Designing a minibinder against a Bradyrhizobium MarR family transcriptional regulator

Target sequence: MPPVGYKTLLSDETVQAAKALRLALEPFVKENPTIPVSYIISFLAVAEKEGMPVSTYANEVGIVKAVMTRHLLDLGERDRRGNEGMKLVERKQDRQDLRIIRTFISEKGAALMSKVRHAWENGVRMASVNDVNCMGQQLSWRAEKLND

Starting minibinder sequence: QEEDFTAEEREIWDNFEELERIFPPDFIEAWAERKGKPLEEMTAEEFKDLYWDFVDFLEENGLYYYPFDILDDDDDDEDRDELIRLFAAPLLR

Computed backbone of the complex, before any changes:
């Protein structure tokens, strides 16, 4: 509830969207507490359309290819300098044109995206859960006494 | 020469060609001079280090977004290139 005597500008739906986004970003922060937002955006571009060359992702995000390659390497197995990367994506040569590298979501990246999707969905649907939760709270009062 | 590159090295080289279109050769030569060696004297590994130092500089200073719609990969769009150069000019003075 807003503080007494103040108007707030955001609708309830907009507040829920803010919560959904905050919760959806937490898995990225837990993976790398200093992860740049630009890396999250690049990772999501891969998740939207796996298996594309770097130019596709660079154009979608609106950055030069050199910076997109930097992101995709750092998100992958080995970063741009050869050190351990985040291992959220995998880069593979195209089987028909060995000059092309295509980027896919790794197993770790898929697990992370599952957490992101689940957190987003829960944050968006908070009001419906509250009605069911009221009924479940009556039942779980008894379960809590057993859960210890 | 290109037949000898790995796929990653080819991607880096293709990316460098894009940067050469955006940043004219005297800009890139000035960057190489900061490393104390002309481009033609660099080993492949020295060039790769220079390249990543340059890309890091671009990202650290926000010199990598073209802020509008996705542009063609064609080299006809001088407006995109000019916007990037205008953003870079204060950092290269």

Every structure and binding outcome here comes from computational prediction, and none is measured.

1. Problem: Is W52L+D53W predicted to bind better or worse than the baseline, our starting design? Solution: Much worse. In the baseline's third helix, Trp52 rests against target Arg70, Leu73, Arg80 and Arg81 and hydrogen-bonds to the Arg80 backbone, while binder Asp53 forms a salt bridge with Arg81. The variant cannot be placed reliably on the target. Leucine offers less surface and tryptophan no charge, so either replacement could be responsible.

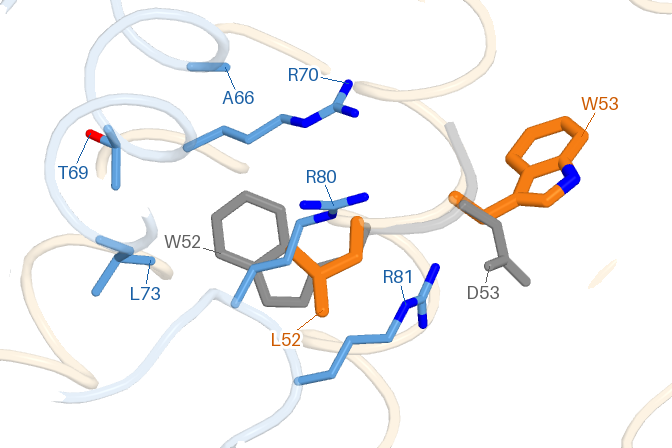
W52L+D53W near target Arg70, Leu73, Arg80 and Arg81, with old side chains gray, new ones orange and target residues blue. These views use one predicted model apiece and draw its polar contacts as dashes; the description keeps to bonds found in a majority of the models.

2. Problem: Relative to the baseline, is E18Q+Y51R modelled as tighter or looser? Solution: Far looser. Binder Glu18, in the first helix, touches target Lys65 and hydrogen-bonds to its backbone, and binder Tyr51, in the third, meets target Ala66. The variant has no dependable binding position. Removing an acid and adding a base may both suit this lysine- and arginine-rich surface poorly.

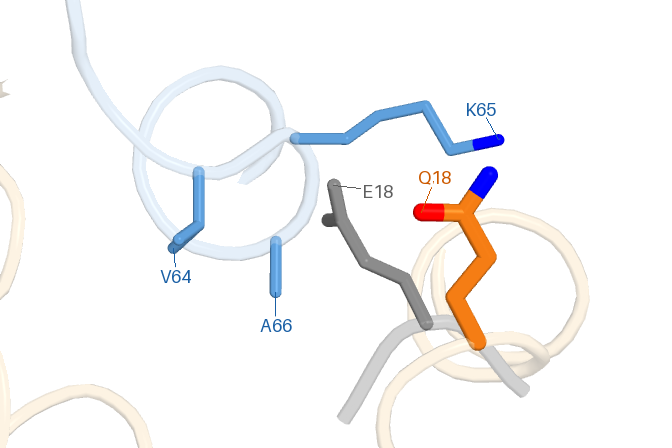
E18Q beside target Val64, Lys65 and Ala66.

3. Problem: Is I22L+Y51T expected to be a stronger binder? Solution: No, a much weaker one. Ile22, in the binder's first helix, only grazes target Val64, while binder Tyr51 lies against target Ala66. No convincing complex emerges. Threonine is much shorter than tyrosine and less suited to helices, but this pair alone cannot assign blame.

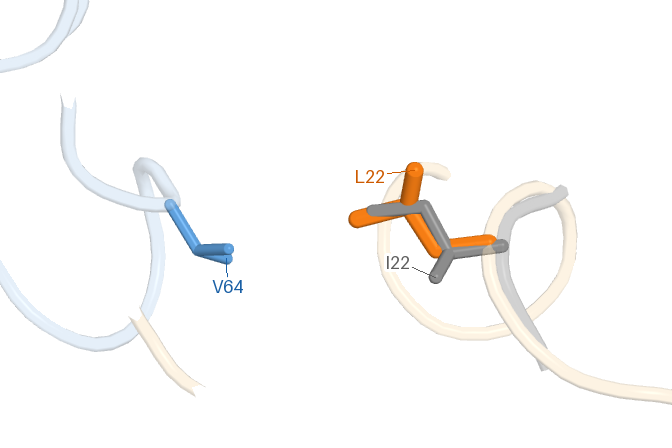
I22L beside target Val64.

4. Problem: Would A7P+I22L bind better or worse than the baseline in the model? Solution: Better. Pro7, in the binder's first helix, keeps alanine's contacts with target Gln93 and Ile101, and binder Leu22 settles against target Val64, which isoleucine hardly reached. Proline may steady the start of the helix and leucine may fit more snugly, though their effects cannot be separated. Leucine's presence here makes Y51T the likelier trouble in design 3. Both replacements enter the baseline.

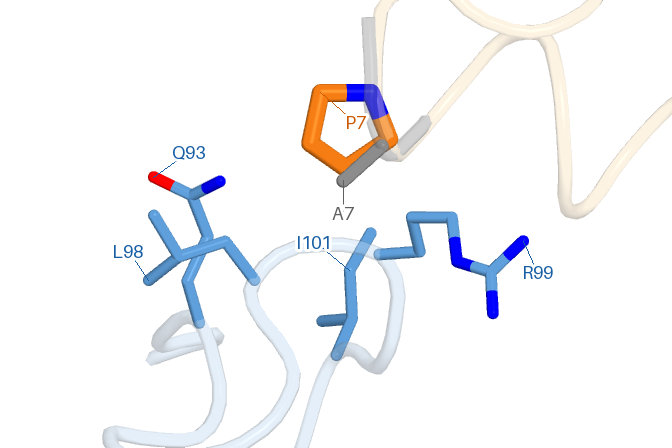
A7P among target Gln93, Leu98, Arg99 and Ile101.

5. Problem: Is D14V+N15H predicted to be tighter or looser than this new baseline? Solution: Much looser. In the binder's first helix, Asp14 brushes target Lys65, and Asn15 sits against Lys65 and Ala66 while hydrogen-bonding to target Thr69. The variant's placement is uncertain. Histidine may be too bulky for this spot, and valine removes a negative charge near the lysine.

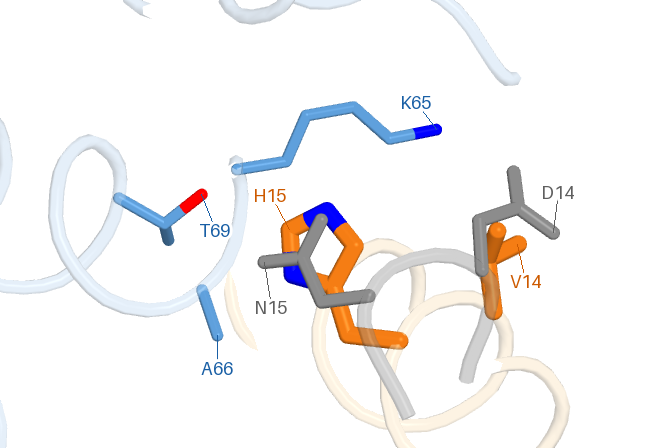
D14V+N15H near target Lys65, Ala66 and Thr69.

6. Problem: Does the model make Y66M a stronger binder? Solution: No, a far weaker one. Tyr66, in a binder loop, covers the target loop at Gly62, Ile63 and Val64, whereas methionine only skims Gly62. Binder Tyr65 also loses target Ile63, and binder Glu11 loses target Val54. A flat, rigid ring probably supports this edge of the interface better than a flexible chain.

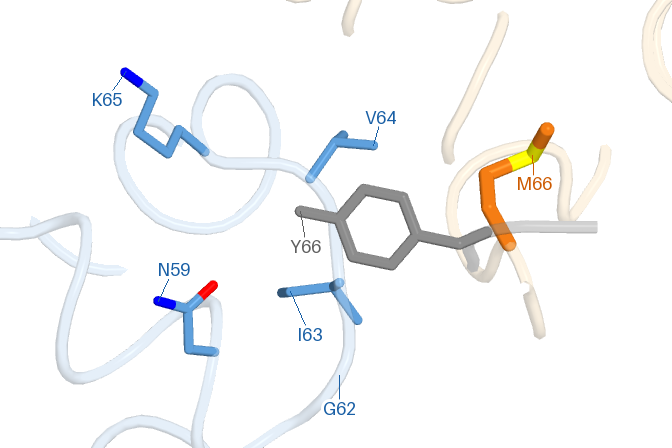
Y66M beside target Gly62, Ile63 and Val64.

7. Problem: Should we expect Y64Q to bind better or worse than the baseline? Solution: Neither; about the same. In that same binder loop, glutamine retains tyrosine's contacts with target Ile63 and Val67 and the backbone-to-backbone hydrogen bond with target Val64. Binder Glu59 trades close packing with target Arg70 for Val67. A backbone bond needs no aromatic ring, which may explain the tolerance. The baseline keeps Tyr64.

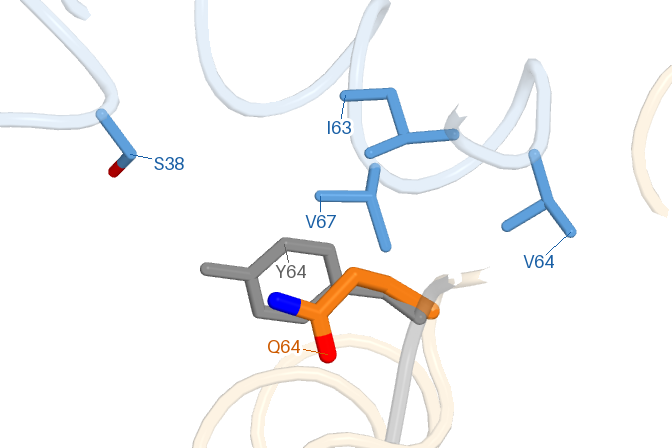
Y64Q near target Ile63, Val64 and Val67.

8. Problem: Against the baseline, is E11D computed to be tighter or looser? Solution: Far looser. Glu11, in the binder's first helix, touches target Val54 and Thr69, hydrogen-bonds to Thr69 and forms a salt bridge with target Arg91. With aspartate, the model settles on no trustworthy arrangement. The charge is unchanged but the side chain is one carbon shorter, so reach appears to matter.

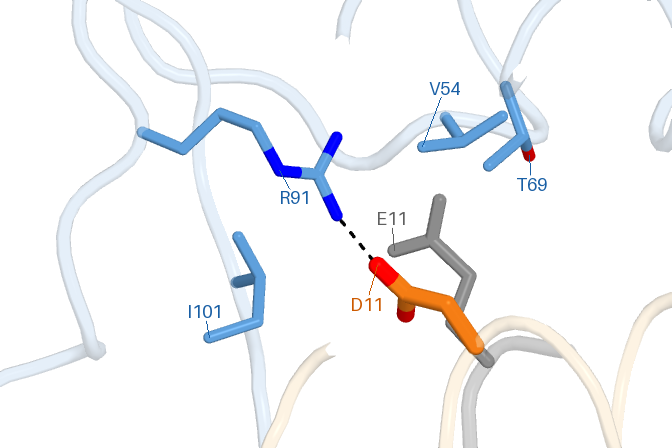
E11D among target Val54, Thr69, Arg91 and Ile101.

9. Problem: Is L22F+V55I a stronger binder by prediction? Solution: No, a much weaker one. Binder Leu22 meets target Val64, and Val55, in the binder's third helix, nestles against target Ala66, Val67 and Arg70. The variant fails to dock convincingly. Both replacements stay hydrophobic but add bulk, so crowding at either site is plausible.

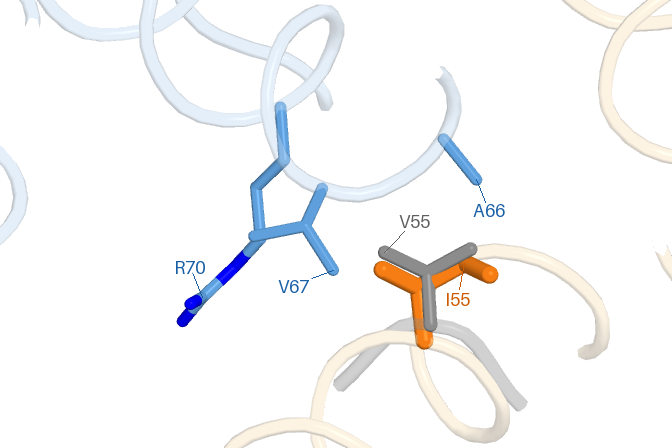
V55I against target Ala66, Val67 and Arg70.

10. Problem: Would D56S be modelled as binding better or worse than the baseline? Solution: Much worse. Asp56, in the binder's third helix, forms salt bridges with target Arg70, Arg80 and Arg81. Serine makes only glancing contact with Arg70 and Arg80. Binder Glu59 also loses its hydrogen bond to target Ser38 and its packing against His71, and binder Leu22 leaves target Val64. The arginine cluster seems to need a negative charge here.

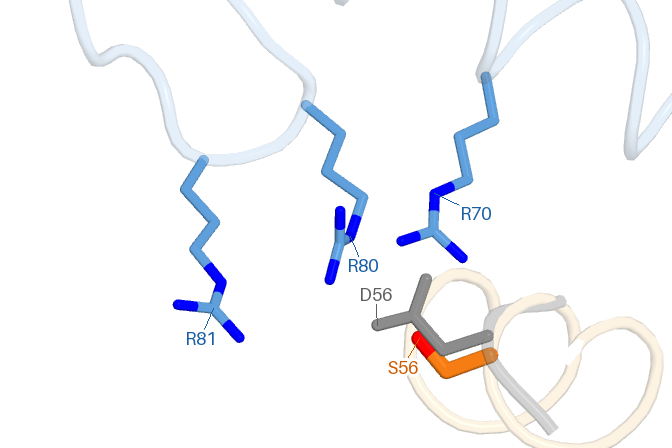
D56S facing target Arg70, Arg80 and Arg81.

11. Problem: Compared with the baseline, is E8M+D56N expected to be tighter or looser? Solution: Far looser. Glu8, in the binder's first helix, lies at the fringe of target Leu73 and Ile101, while binder Asp56 engages the arginines. No reliable complex is found. Asparagine has roughly aspartate's shape without its charge, so the result agrees with design 10, although methionine may contribute.

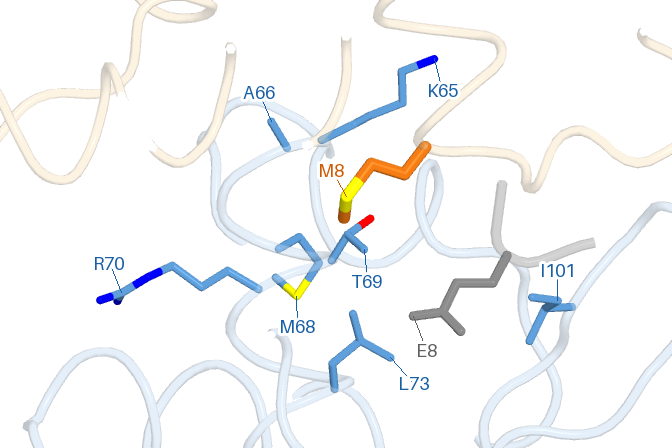
E8M near target Leu73 and Ile101, with the variant laid onto the earlier design's pose.

12. Problem: Is E2A+E11R predicted to bind more strongly? Solution: No, far more weakly. Glu2, in a loop at the binder's start, has no lasting target contact, whereas binder Glu11 pairs with target Arg91. The variant finds no well-defined position. Charge reversal at 11 is the natural suspect, since it would set arginine against arginine, but it is not tested alone.

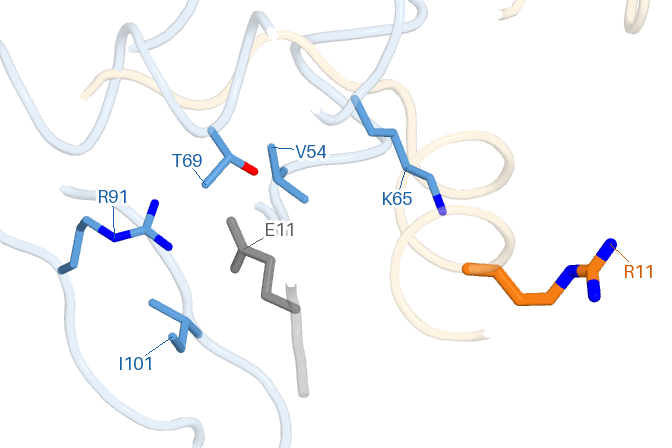
E11R near target Val54, Thr69 and Arg91, with the variant laid onto the earlier design's pose.

13. Problem: Does W52D bind better or worse than the baseline in the prediction? Solution: Much worse. Binder Trp52 spreads across target Arg70, Leu73, Arg80 and Arg81, and with aspartate the binding mode becomes uncertain. An acid might seem a good partner for arginines, but it cannot supply the ring's broad surface or tryptophan's hydrogen bond to the Arg80 backbone. Shape apparently outweighs charge here.

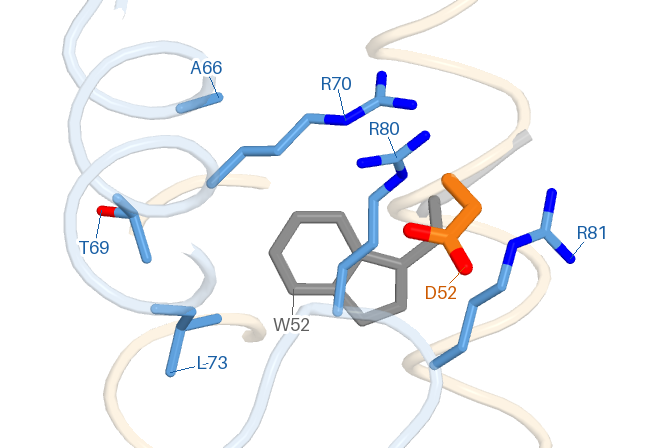
W52D among target Arg70, Leu73, Arg80 and Arg81.

14. Problem: Relative to the baseline, is N15D modelled as tighter or looser? Solution: Tighter. Binder Asp15 keeps asparagine's contacts with target Lys65 and Ala66 and its hydrogen bond to Thr69. Binder Glu11 lets go of Thr69, and binder Glu59 no longer lies closely against target Arg70, so the contacts alone do not explain the gain. Adding negative charge near Lys65 without adding bulk may help, although no new salt bridge appears. N15D joins the baseline.

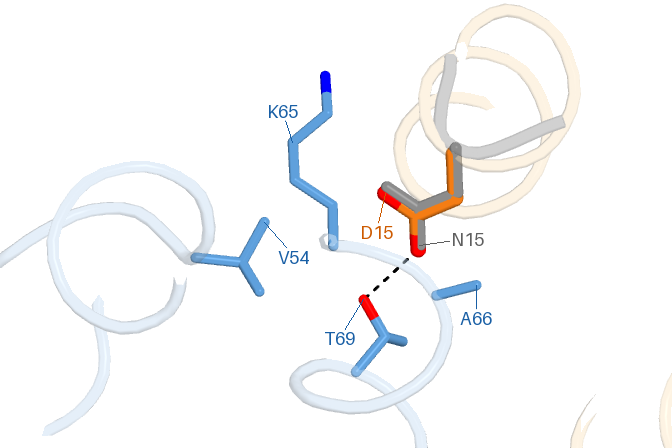
N15D beside target Lys65, Ala66 and Thr69.

15. Problem: Is K48I+Y64Q expected to be a stronger binder? Solution: Yes, stronger. Position 48, in the binder's third helix, makes no persistent target contact as lysine or isoleucine. Binder Gln64 preserves the contacts with target Ile63 and Val67 and the backbone bond to Val64. Binder Asp56 and Glu59 now press against target Arg70, while Glu59 loses packing with target His71. Y64Q alone was neutral on an earlier baseline, hinting that K48I helps indirectly, perhaps by removing positive charge, but it is never isolated. Both replacements are carried forward.

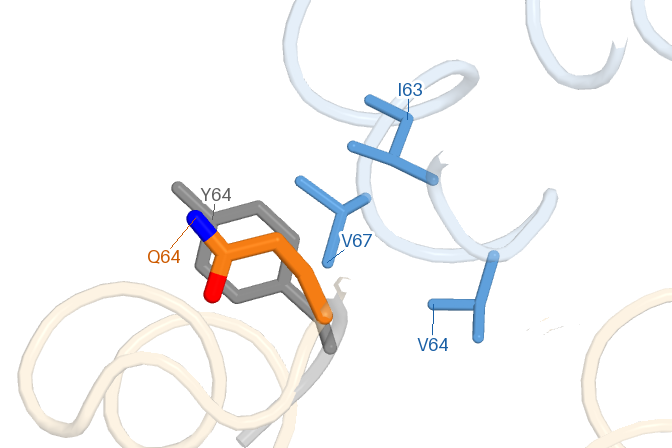
Y64Q near target Ile63, Val64 and Val67.

16. Problem: Would V55S bind better or worse than this baseline, according to the model? Solution: Far worse. Binder Val55 fits against target Ala66, Val67 and Arg70. Serine instead hydrogen-bonds to Arg70 and the Ala66 backbone, and binder Tyr51 gains contact with Ala66. However, binder Asp56 loses its salt bridge to target Arg81, and binder Glu59 its packing against Arg70. The new polar bonds apparently cannot make up for valine's hydrophobic fit.

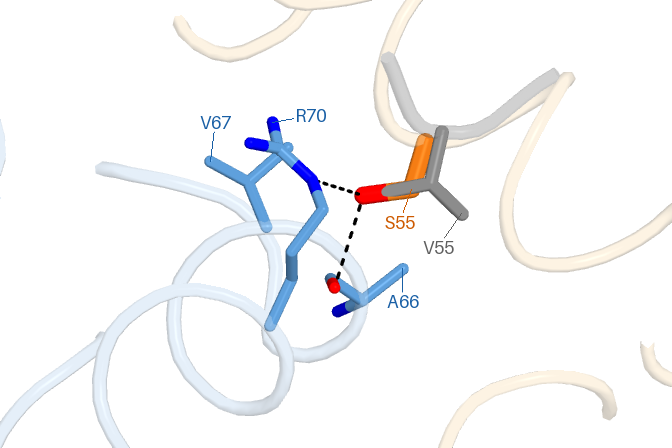
V55S beside target Ala66, Val67 and Arg70.

17. Problem: Is L19A+V55S computed to be tighter or looser than the baseline? Solution: Much looser. Leu19, in the binder's first helix, touches target Ala66, which alanine no longer reaches. Binder Ser55 repeats the bonds and losses of design 16, and binder Tyr51 touches Ala66 and hydrogen-bonds to its backbone. Binder Asp56 also loses packing with target Arg70, and binder Arg10 comes near the like-charged target Arg99. V55S is already very costly alone, so the share of L19A is unclear.

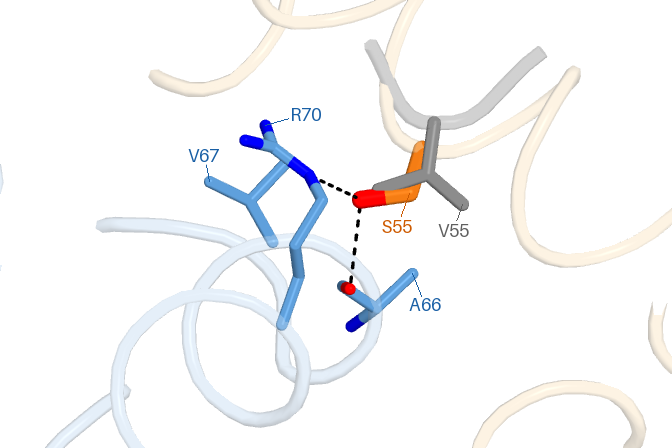
V55S, from the design that also carries L19A, near target Ala66, Val67 and Arg70.

18. Problem: Does the prediction make W52F a stronger binder? Solution: No, a far weaker one. Binder Phe52 still meets target Leu73 and Arg80, but gives up tryptophan's contact with Arg70 and its hydrogen bond to the Arg80 backbone. Binder Glu59 also loses target Val67. Together with designs 1 and 13, this suggests that the site needs tryptophan's large ring and its NH donor, which phenylalanine lacks.

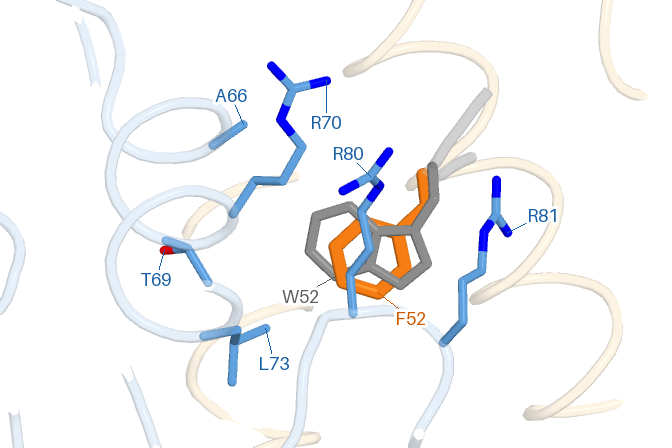
W52F among target Arg70, Leu73, Arg80 and Arg81.

The best design overall is design 15, carrying A7P+N15D+I22L+K48I+Y64Q. It is predicted to bind far better than the starting design, with a confidently modelled interface.

Final sequence: QEEDFTPEEREIWDDFEELERLFPPDFIEAWAERKGKPLEEMTAEEFIDLYWDFVDFLEENGLQYYPFDILDDDDDDEDRDELIRLFAAPLLR

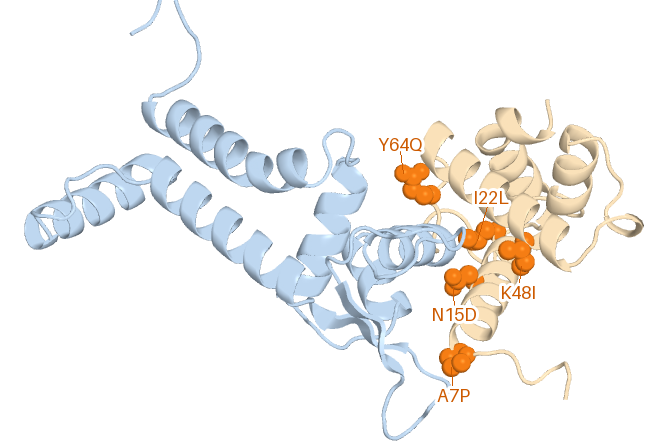
The final complex, with the target pale blue, the binder pale orange and side chains that differ from the start as orange spheres.

What does this target want from a binder? The predictions favor acids around closely fitted hydrophobic side chains. On the binder's third helix, they favor tryptophan at 52 against target Arg70, Leu73 and Arg80, valine at 55 against Ala66 and Val67, and aspartate at 56 facing the arginine cluster. In the final model, binder Asp49 and Asp53 also pair with target Arg81, and binder Glu59 bonds to target Ser38, Arg70 and His71, though these are not tested individually.

On the first helix, the predictions favor glutamate at 11, long enough to reach target Arg91, and aspartate at 15 beside target Lys65 and Thr69. In the binder's loop, position 64 accepts tyrosine or glutamine with its backbone bond intact, while 66 favors tyrosine over methionine, even though Tyr66 is not among the final model's main contacts. Pro7 with Leu22, and Ile48 with Gln64, are supported as pairs.

The predictions argue against shortening or reversing the acid at 11, neutralizing 56, shrinking the ring at 52 or making 55 polar. Less certainly, since the evidence comes from paired replacements, they also disfavor extra bulk at 15, 22 or 55 and giving up Tyr51.